Q: How does an antibody grip a largely helical surface where greasy side chains lie among acids and bases? The target is the C-terminal region of a Flavobacteriaceae transcriptional repressor.

Target: MVYPLYNDGNVYTILENTFLNSLKSFSLYEKKHGCPTNNLINEIGDHEKVYQRALKNIIEEWKTALIDLLERGKAENSIKKDISSTAVAVYLISSFEGIRGIRKLYDDDIVINDYLNGLSIYLKQLKH

Starting antibody Fv: VH: DVKLQESGGGSVKLGGSLKLSCVVSGFSFRYLPMSWVRQTPEKRLELVAVIYYDGREKYYPDNVKGRFTISRDNAENTLYLQMSSLKSEDTALYYCARLPGPFRPDAYWGQGTSVTVSS VL: DIQLTQSPASLAVSLGQRATISCRASQSVILLGHKLLHWYQHKPGQPPKLLIKYISELASGVPARFSGSGSGTDFTLNIHPVEEEDTATYYCQHSLAYPFTFGGGTKLEIK

Predicted structure:
């Protein structure tokens, strides 16, 4: 959901909610539209050039939005200033794509809940 | 107070070169993709270049690829468009712009700078 | 590249009536729940102004007489009631994949 990433609220809370909402939204998409491509990058074939460019655009724009949010957090003294916003953004995106793949191996939500707990621990390390 | 101010437009002969500049203030320029969009005399709007925050990712449509180069100076909040091998089809009003994306709805446009390519 | 085809190319509408402008994309501009189509108003001597973002969301400061709708590849901008200040050219634009493209424009005139 695009709106939460640039709200005026607490940066840490925005980060947690954005990933939680993304996981819930994608689960609803799967139920509504069947089994979509779960790993955006790893399942792209060469024959879908426009789809590849669209997924790349989504990932790059997502990275850019996360970087901007993290830099706002640094300016507001809620995020540690000595962290790389680009590195954290890539890590967050990569962890999200990873759990989407891993969740397919399980029938329940235990692994998703473990992921969300790990995410919370990670985000706390960014707090100033 | 968002402000995008283009400069560097003018008249140039076929095959010539021109460099456009855009100074930006009032929003977080440093980490956002930025674009040049032109309005042709036929009133069509065409994106002619986009550059990502770090200057490594750039995109050009085929009709300007190899002739136009977008660049940015994040320290000076300035976006550039180097235009070479200019054709009559490049006659247009050139806008510096931030276009909406999947995660940010911001749309910012300058007033435009006019480029006329004549024989 | 994704082509956006607008219709009509020009439209004359009586004051207070409804103007309807269509935009058709060469392929879906909805991906993973992102609704990547936008509408602009462009008046002479001014830069383009964002009216509608993400198919149907009003941009800040835009009057409620503007509305957007659509799905998949077919999108509509409605202006009701049309006012004299609405004389402009209207463009759809997608942000699915670079290059982002614009529709050919629809010139609205008040008759």
């Amino acid at each position: 959901m695009v709106y939460p990433l640039y709200n005026d609220g607490n940066v840490y809370t925005i980060l947690e909610n954005t990933f939680l909402n993304s996981l819930k939204s994608f689960s609803l998409y799967e139920k509504k539209h069947g089994c979509p491509t779960n790993n955006l990058i790893n399942e792209i074939g060469d024959h879908e050039k426009v789809y590849q460019r669209a997924l790349k655009n989504i990932i790059e724009e997502w990275k850019t939005a996360l970087i901007d949010l993290l830099e706002r957090g640094k300016a507001e003294n809620s995020i540690k200033k000595d962290i790389s916003s680009t590195a954290v953004a890539v890590y967050l995106i990569s962890s999200f794509e990873g759990i989407r793949g891993i969740r397919k191996l399980y029938d329940d939500d235990i692994v998703i809940n473990d992921y969300l707990n790990g995410l919370s621990i990670y985000l706390k390390q960014l707090k100033h | 107070d968002v402000k995008l101010q283009e400069s560097g437009g003018g008249s140039v002969k076929l095959g010539g070169s021109l460099k456009l500049s855009c100074v930006v203030s009032g929003f977080s320029f440093r980490y956002l993709p930025m674009s040049w969009v032109r309005q042709t005399p036929e009133k069509r709007l065409e994106l002619v270049a986009v550059i990502y925050y770090d200057g490594r990712e750039k995109y050009y449509p085929d009709n300007v690829k190899g002739r136009f180069t977008i660049s940015r100076d994040n320290a000076e909040n300035t976006l550039y468009l180097q235009m070479s091998s200019l054709k009559s089809e490049d006659t247009a009003l050139y806008y510096c712009a931030r276009l909406p994306g999947p995660f940010r709805p911001d749309a910012y446009w300058g007033q435009g700078t006019s480029v006329t390519v004549s024989s | 590249d994704i082509q956006l085809t607008q219709s009509p190319a020009s439209l004359a509408v009586s004051l207070g009536q409804r103007a309807t402008i269509s935009c058709r994309a060469s392929q879906s501009v909805i991906l993973l729940g992102h609704k990547l189509l936008h509408w602009y108003q462009h008046k002479p001597g001014q830069p383009p102004k964002l009216l509608i973002k993400y198919i149907s969301e009003l941009a800040s400061g835009v009057p409620a007489r503007f509305s957007g709708s659509g799905s998949g590849t077919d999108f509509t901008l409605n202006i009701h009631p049309v006012e004299e200040e609405d004389t402009a050219t209207y463009y759809c634009q997608h942000s699915l994949a670079y290059p982002f493209t614009f529709g050919g424009g629809t010139k609205l005139e008040i008759k």

A: It must cover nonpolar patches without stranding charges away from water or a partner. Every structure and binding outcome here is computed, not measured. HC and LC mark the binder's heavy and light chains, each numbered sequentially, and unprefixed residues are the target's. Each round edits the template, the best design so far.

Q: Does HC P102→R/LC L31→I help or hurt?

A: It is predicted to hurt badly. In the template, HC P102 rests against I58 and E61, and LC L31 against Y51, A54 and I58. The variant has no reliable pose. A long, charged arginine may fit this patch poorly, but the edits aren't separated.

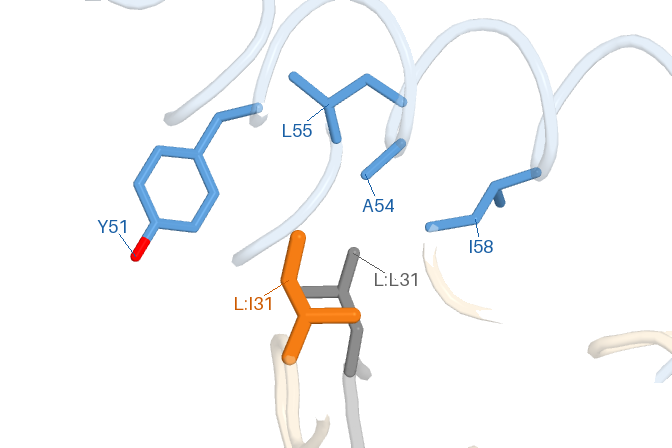
LC L31→I, old side chain gray and new orange, with target Y51, A54, L55 and I58 in blue. Each close-up shows one of several predicted models, with close polar atoms joined by dashes; the text goes by what most predictions agree on, which may be fewer bonds.

Q: Does HC Y52→F/LC Y98→K bind less or more avidly than the template?

A: About equally, by prediction. Without the hydroxyl, HC F52 still meets E60 and adds T64. LC K98 adds a hydrogen bond to N57 and keeps the backbone bond to R53, which apparently needs no tyrosine. The template stays.

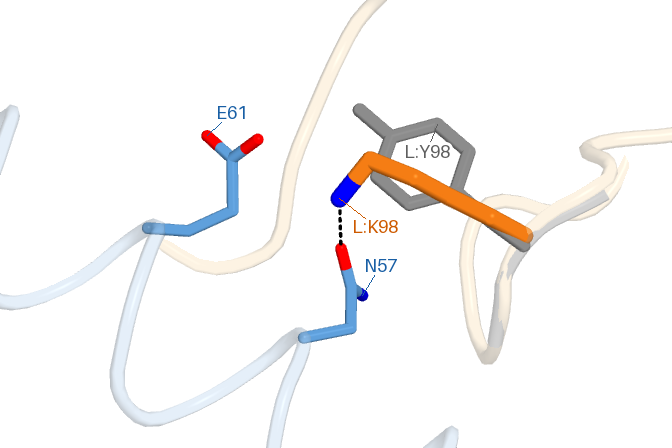
LC Y98→K with target N57 and E61.

Q: Rate HC Y31→F/LC F100→T for binding.

A: Neutral, most likely, so neither is kept. HC F31 retains I67 and E71 and adds D68, suggesting the ring matters more than the hydroxyl. The smaller LC T100 lets go of N57. A gain could be masking a loss.

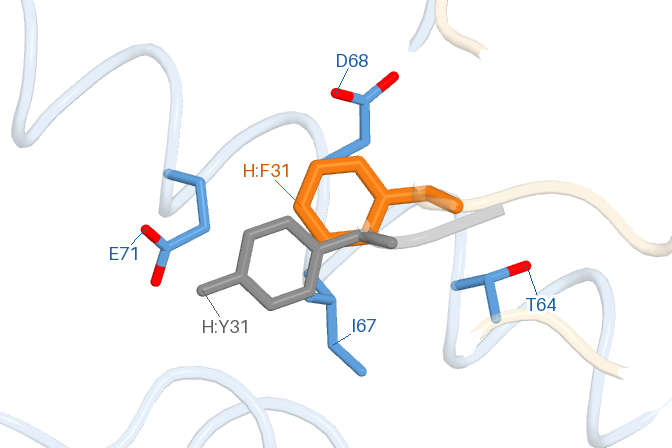
HC Y31→F with target T64, I67, D68 and E71.

Q: Does HC P33→A do anything to binding at all?

A: Yes, it strengthens predicted binding and enters the template. Proline, in the first heavy-chain loop, leans on T64, whereas alanine only grazes E61. Some contacts fade, but HC Y31 gains a backbone hydrogen bond to T64, and LC D1 a salt bridge with R53. Removing the rigid ring may let the interface resettle.

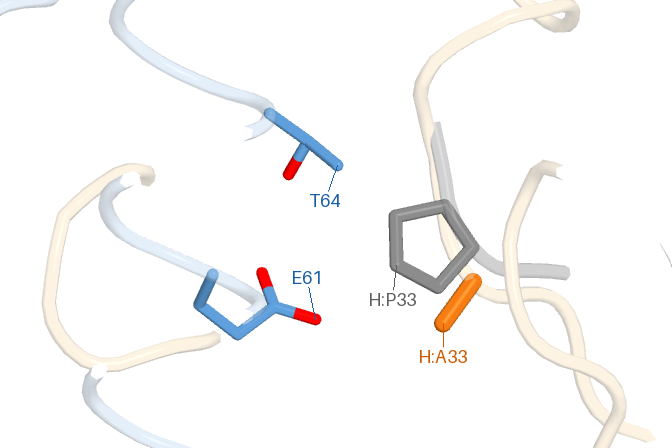
HC P33→A with target E61 and T64.

Q: Is HC E57→D worse at binding than the template?

A: No, it is modelled as equivalent, and isn't kept. The shorter acid, in the second heavy-chain loop, still pairs with K56, whose flexible side chain probably absorbs the difference.

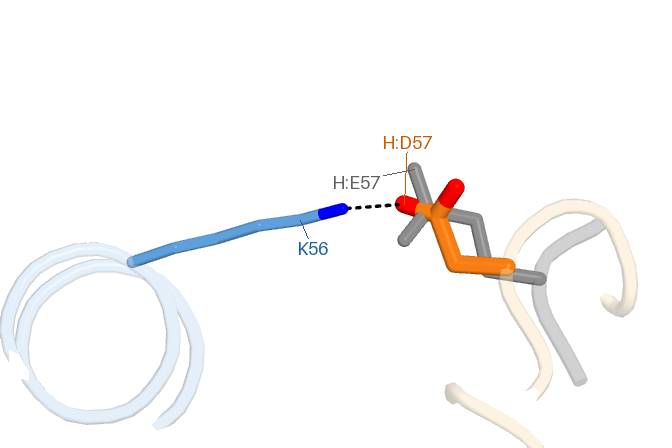
HC E57→D with target K56.

Q: Is HC Y52→S a stronger binder?

A: No, it is expected to bind about as well, so the template stands. Serine gives up the ring's contact with E60, while LC S95 regains a backbone hydrogen bond to N57. This ring seems dispensable.

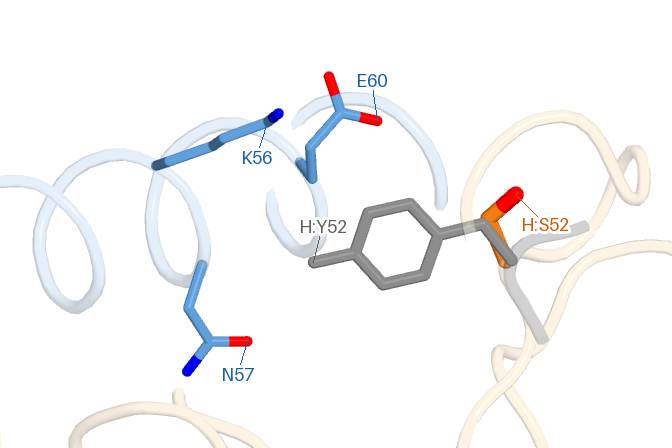
HC Y52→S with target K56, N57 and E60.

Q: Does HC E57→N/HC R104→Y help or hurt?

A: It helps in the prediction, and both edits carry forward. HC N57 hydrogen-bonds to K56 in place of the salt bridge. In the third heavy-chain loop, HC Y104 lies against Y6, abandoning arginine's contacts with T64, A65 and D68. Aromatic packing may outweigh two salt bridges that compete with water, though neither edit can be credited alone.

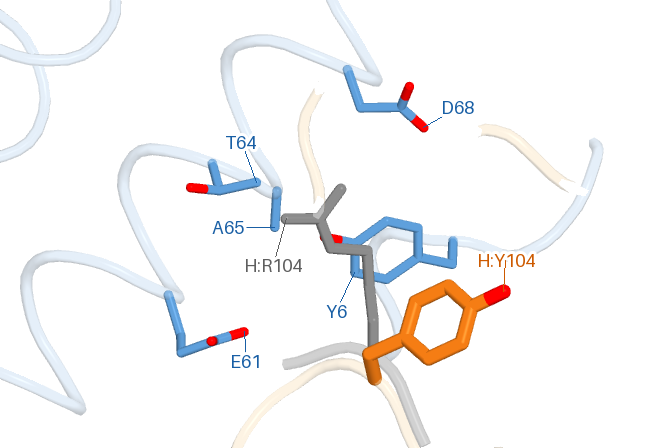
HC R104→Y with target Y6, T64, A65 and D68.

Q: Does HC L99→F/LC L32→E bind less or more avidly?

A: More avidly, as modelled, and it becomes the template. LC E32, in the first light-chain loop, trades leucine's contact with F26 for a salt bridge with R100. That pairing is a plausible cause. Neither residue at HC 99 steadily touches the target, but phenylalanine could help indirectly.

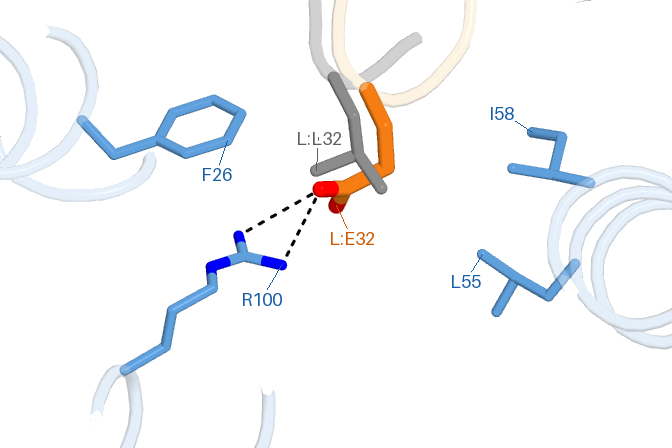
LC L32→E with target F26, L55, I58 and R100.

Q: How would you rate LC H34→I/LC A97→P?

A: Very harmful, most likely. LC 34 touches I58 either way. LC P97 keeps A54 but swaps R53 for N57, and nearby LC S95 loses its backbone bond to N57. Proline may distort the third light-chain loop, though this round doesn't isolate it.

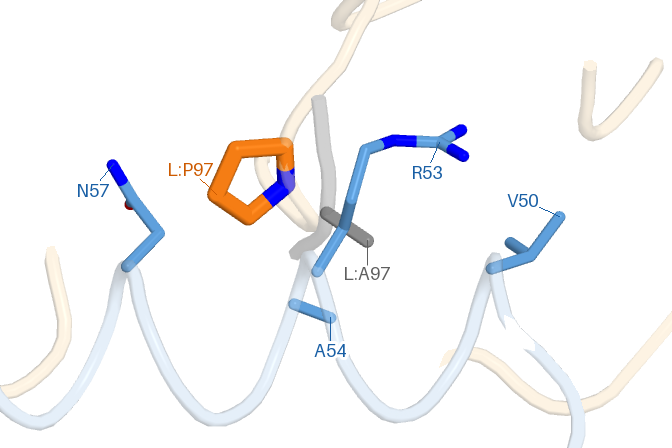
LC A97→P with target V50, R53, A54 and N57.

Q: Does HC N57→Y/LC F100→T affect binding at all?

A: Yes, it greatly weakens predicted binding. In the template, HC N57 skims K56 and E60, while LC F100 covers target N57. The variant can't be placed with confidence, so contacts offer no explanation. LC F100→T appeared in a neutral pair earlier, which points to the tyrosine, the combination or the changed template.

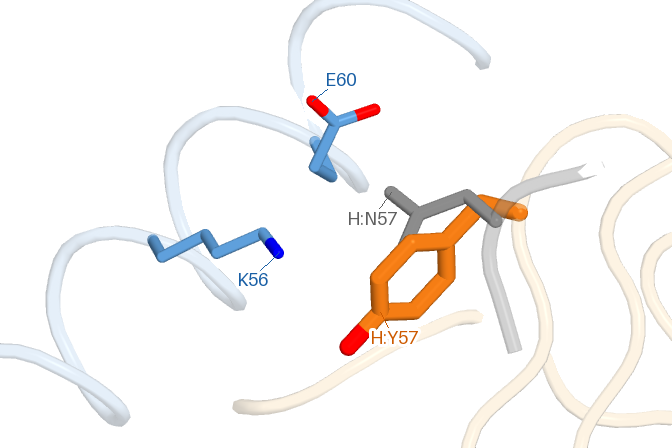
HC N57→Y laid onto the template's pose, with target K56 and E60.

Q: Is LC S95→D worse than the template?

A: Yes, far worse by prediction. LC S95 makes a backbone hydrogen bond to N57, and no dependable pose emerges with aspartate. Its charge or extra bulk may upset the loop shape behind that bond.

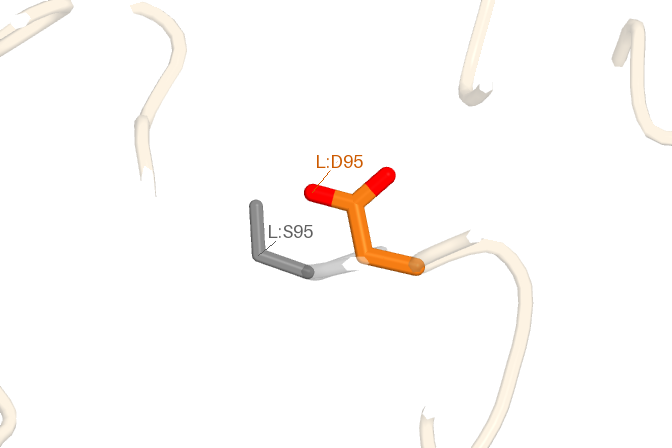
LC S95→D, with no target residue near enough to draw.

Q: Is HC F103→L a stronger binder?

A: No, it is predicted to be weaker. Phenylalanine nestles against L5, E61 and W62. Leucine keeps the latter two, exchanges L5 for Y3 and adds a backbone bond to E61, while LC F100 slips off N57. A broad, flat ring probably fills this spot better.

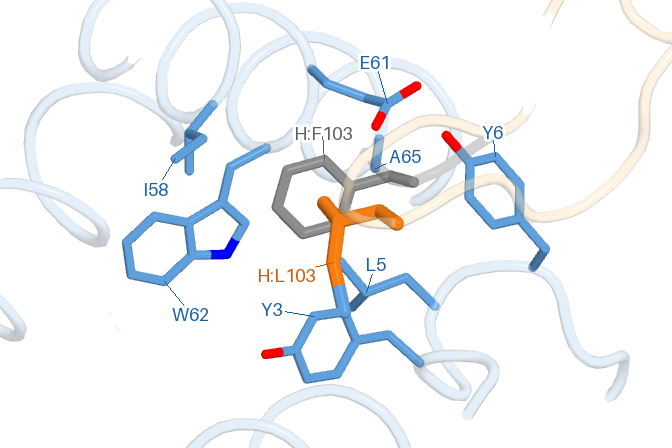
HC F103→L with target Y3, L5, E61 and W62.

Q: Does LC L96→D help or hurt?

A: It hurts severely in the model. LC L96 sits against A54 and makes a backbone bond to N57, whereas aspartate hardly reaches either. The salt bridge from LC E32 to R100 also goes. A carboxylate is probably costly to strip of water beside this nonpolar patch.

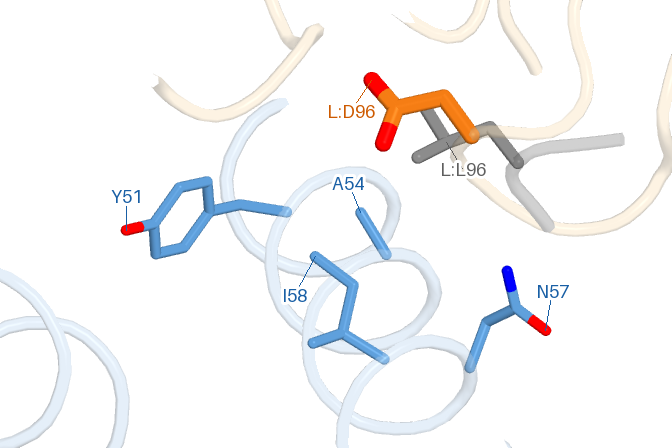
LC L96→D with target Y51, A54, N57 and I58.

Q: Does LC L96→R/LC F100→L bind less or more avidly?

A: Far less avidly, by prediction. Both original residues engage N57, with LC L96 also covering A54, and the variant finds no trustworthy pose. LC 96 may reject either charge, although losing the ring at LC 100 could contribute.

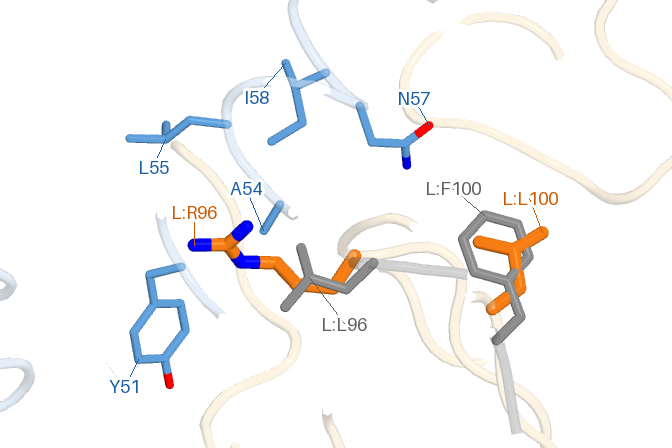
LC L96→R/LC F100→L laid onto the template's pose, with target Y51, A54, N57 and I58.

Q: Rate HC Y53→F/LC L96→R.

A: Strongly harmful, most likely. LC R96 loses leucine's hold on A54 and N57, and the pose shifts. HC 53 moves from I67 to K56, N57 and E60, while HC Y31 leaves I67, D68 and E71. Charge at LC 96 is again the suspect, though the lost hydroxyl isn't tested alone.

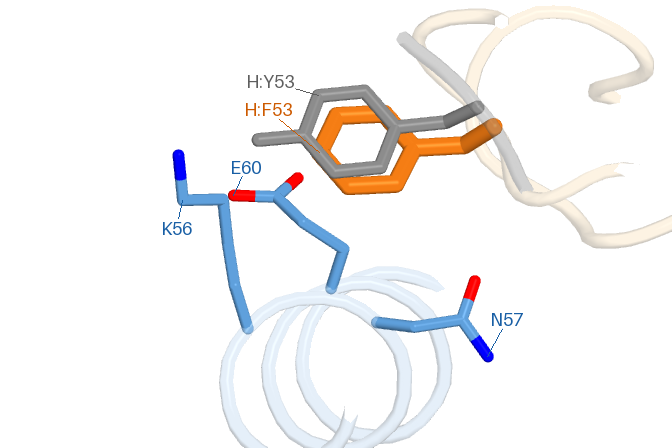
HC Y53→F, with the old binder laid onto the new pose, beside target K56, N57 and E60.

Q: Does HC Y31→R/LC L31→I do anything to binding?

A: Yes, it weakens computed binding. Arginine forms a salt bridge with D68 but surrenders the ring's contacts with I67 and E71. LC I31 adds Y51 and A54 to L55 and I58, yet LC L96 loses its backbone bond to N57. The new charge pair may not repay those losses, and either edit could be responsible.

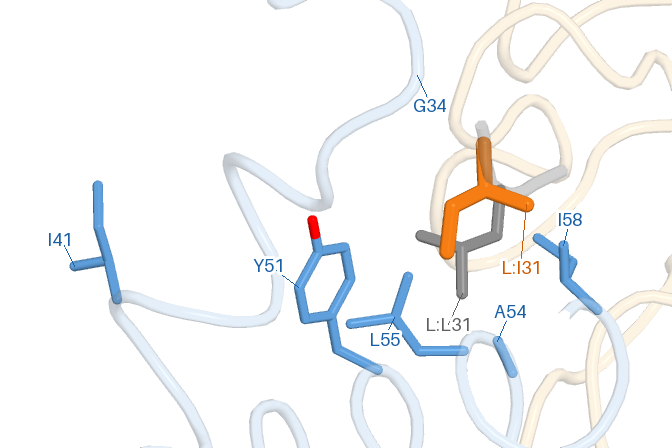
LC L31→I with target Y51, A54, L55 and I58.

Q: Is HC N57→Y/HC F103→V worse than the template?

A: Yes, it is predicted to be worse. HC Y57 merely brushes K56, offering no more than asparagine. HC V103 keeps E61 and W62 and picks up V2 and Y6, but loses L5. That echoes leucine at this position, suggesting the missing ring matters.

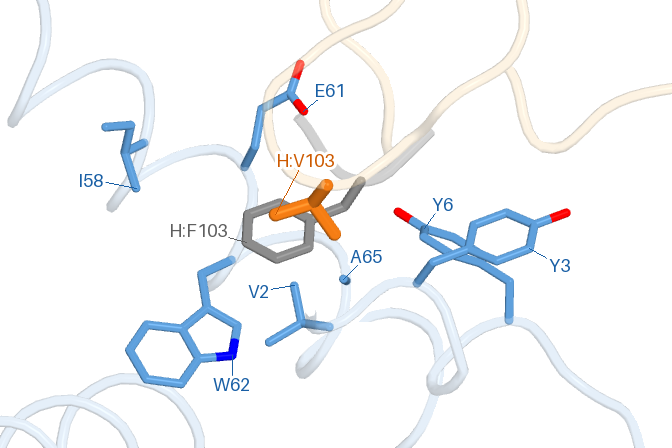
HC F103→V with target V2, Y6, E61 and W62.

Q: Which design comes out best overall?

A: The one carrying HC P33→A/HC E57→N/HC L99→F/HC R104→Y/LC L32→E. It is predicted to bind far better than the start, with moderate confidence in its modelled interface.

Its sequence: VH: DVKLQESGGGSVKLGGSLKLSCVVSGFSFRYLAMSWVRQTPEKRLELVAVIYYDGRNKYYPDNVKGRFTISRDNAENTLYLQMSSLKSEDTALYYCARFPGPFYPDAYWGQGTSVTVSS VL: DIQLTQSPASLAVSLGQRATISCRASQSVILEGHKLLHWYQHKPGQPPKLLIKYISELASGVPARFSGSGSGTDFTLNIHPVEEEDTATYYCQHSLAYPFTFGGGTKLEIK

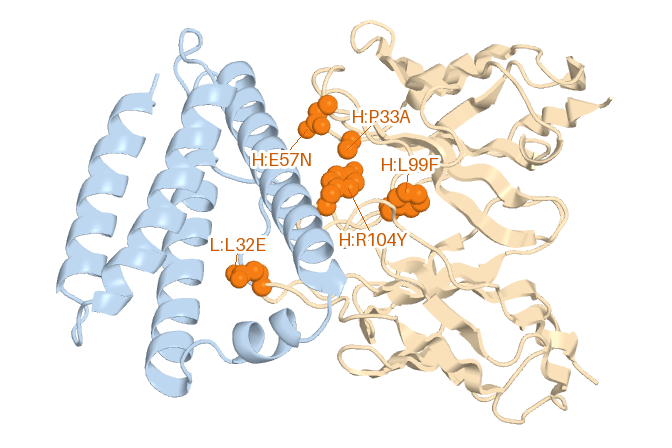
The final complex, target pale blue and binder pale orange, with side chains that differ from the start as orange spheres.

Q: What does this target want from a binder?

A: The predictions favor aromatic rings on the heavy chain: HC F103 against L5 and W62 and, on evidence from paired edits, HC Y104 against Y6 and a ring at HC 31 along I67 and E71. They prefer alanine to proline at HC 33, while HC 52 is permissive.

The favored design also pairs LC E32 with R100, LC D1 with R53 and HC R98 with E61, though none of these bridges is tested alone. Its third light-chain loop holds R53, A54 and N57 through backbone bonds and close packing, apparently best served by small residues at LC 95 and LC 97 and nonpolar leucine at LC 96. The predictions argue against aspartate at LC 95, charge at LC 96 and smaller aliphatic residues at HC 103, and less certainly against proline at LC 97, isoleucine at LC 31 and arginine at HC 31 or HC 102.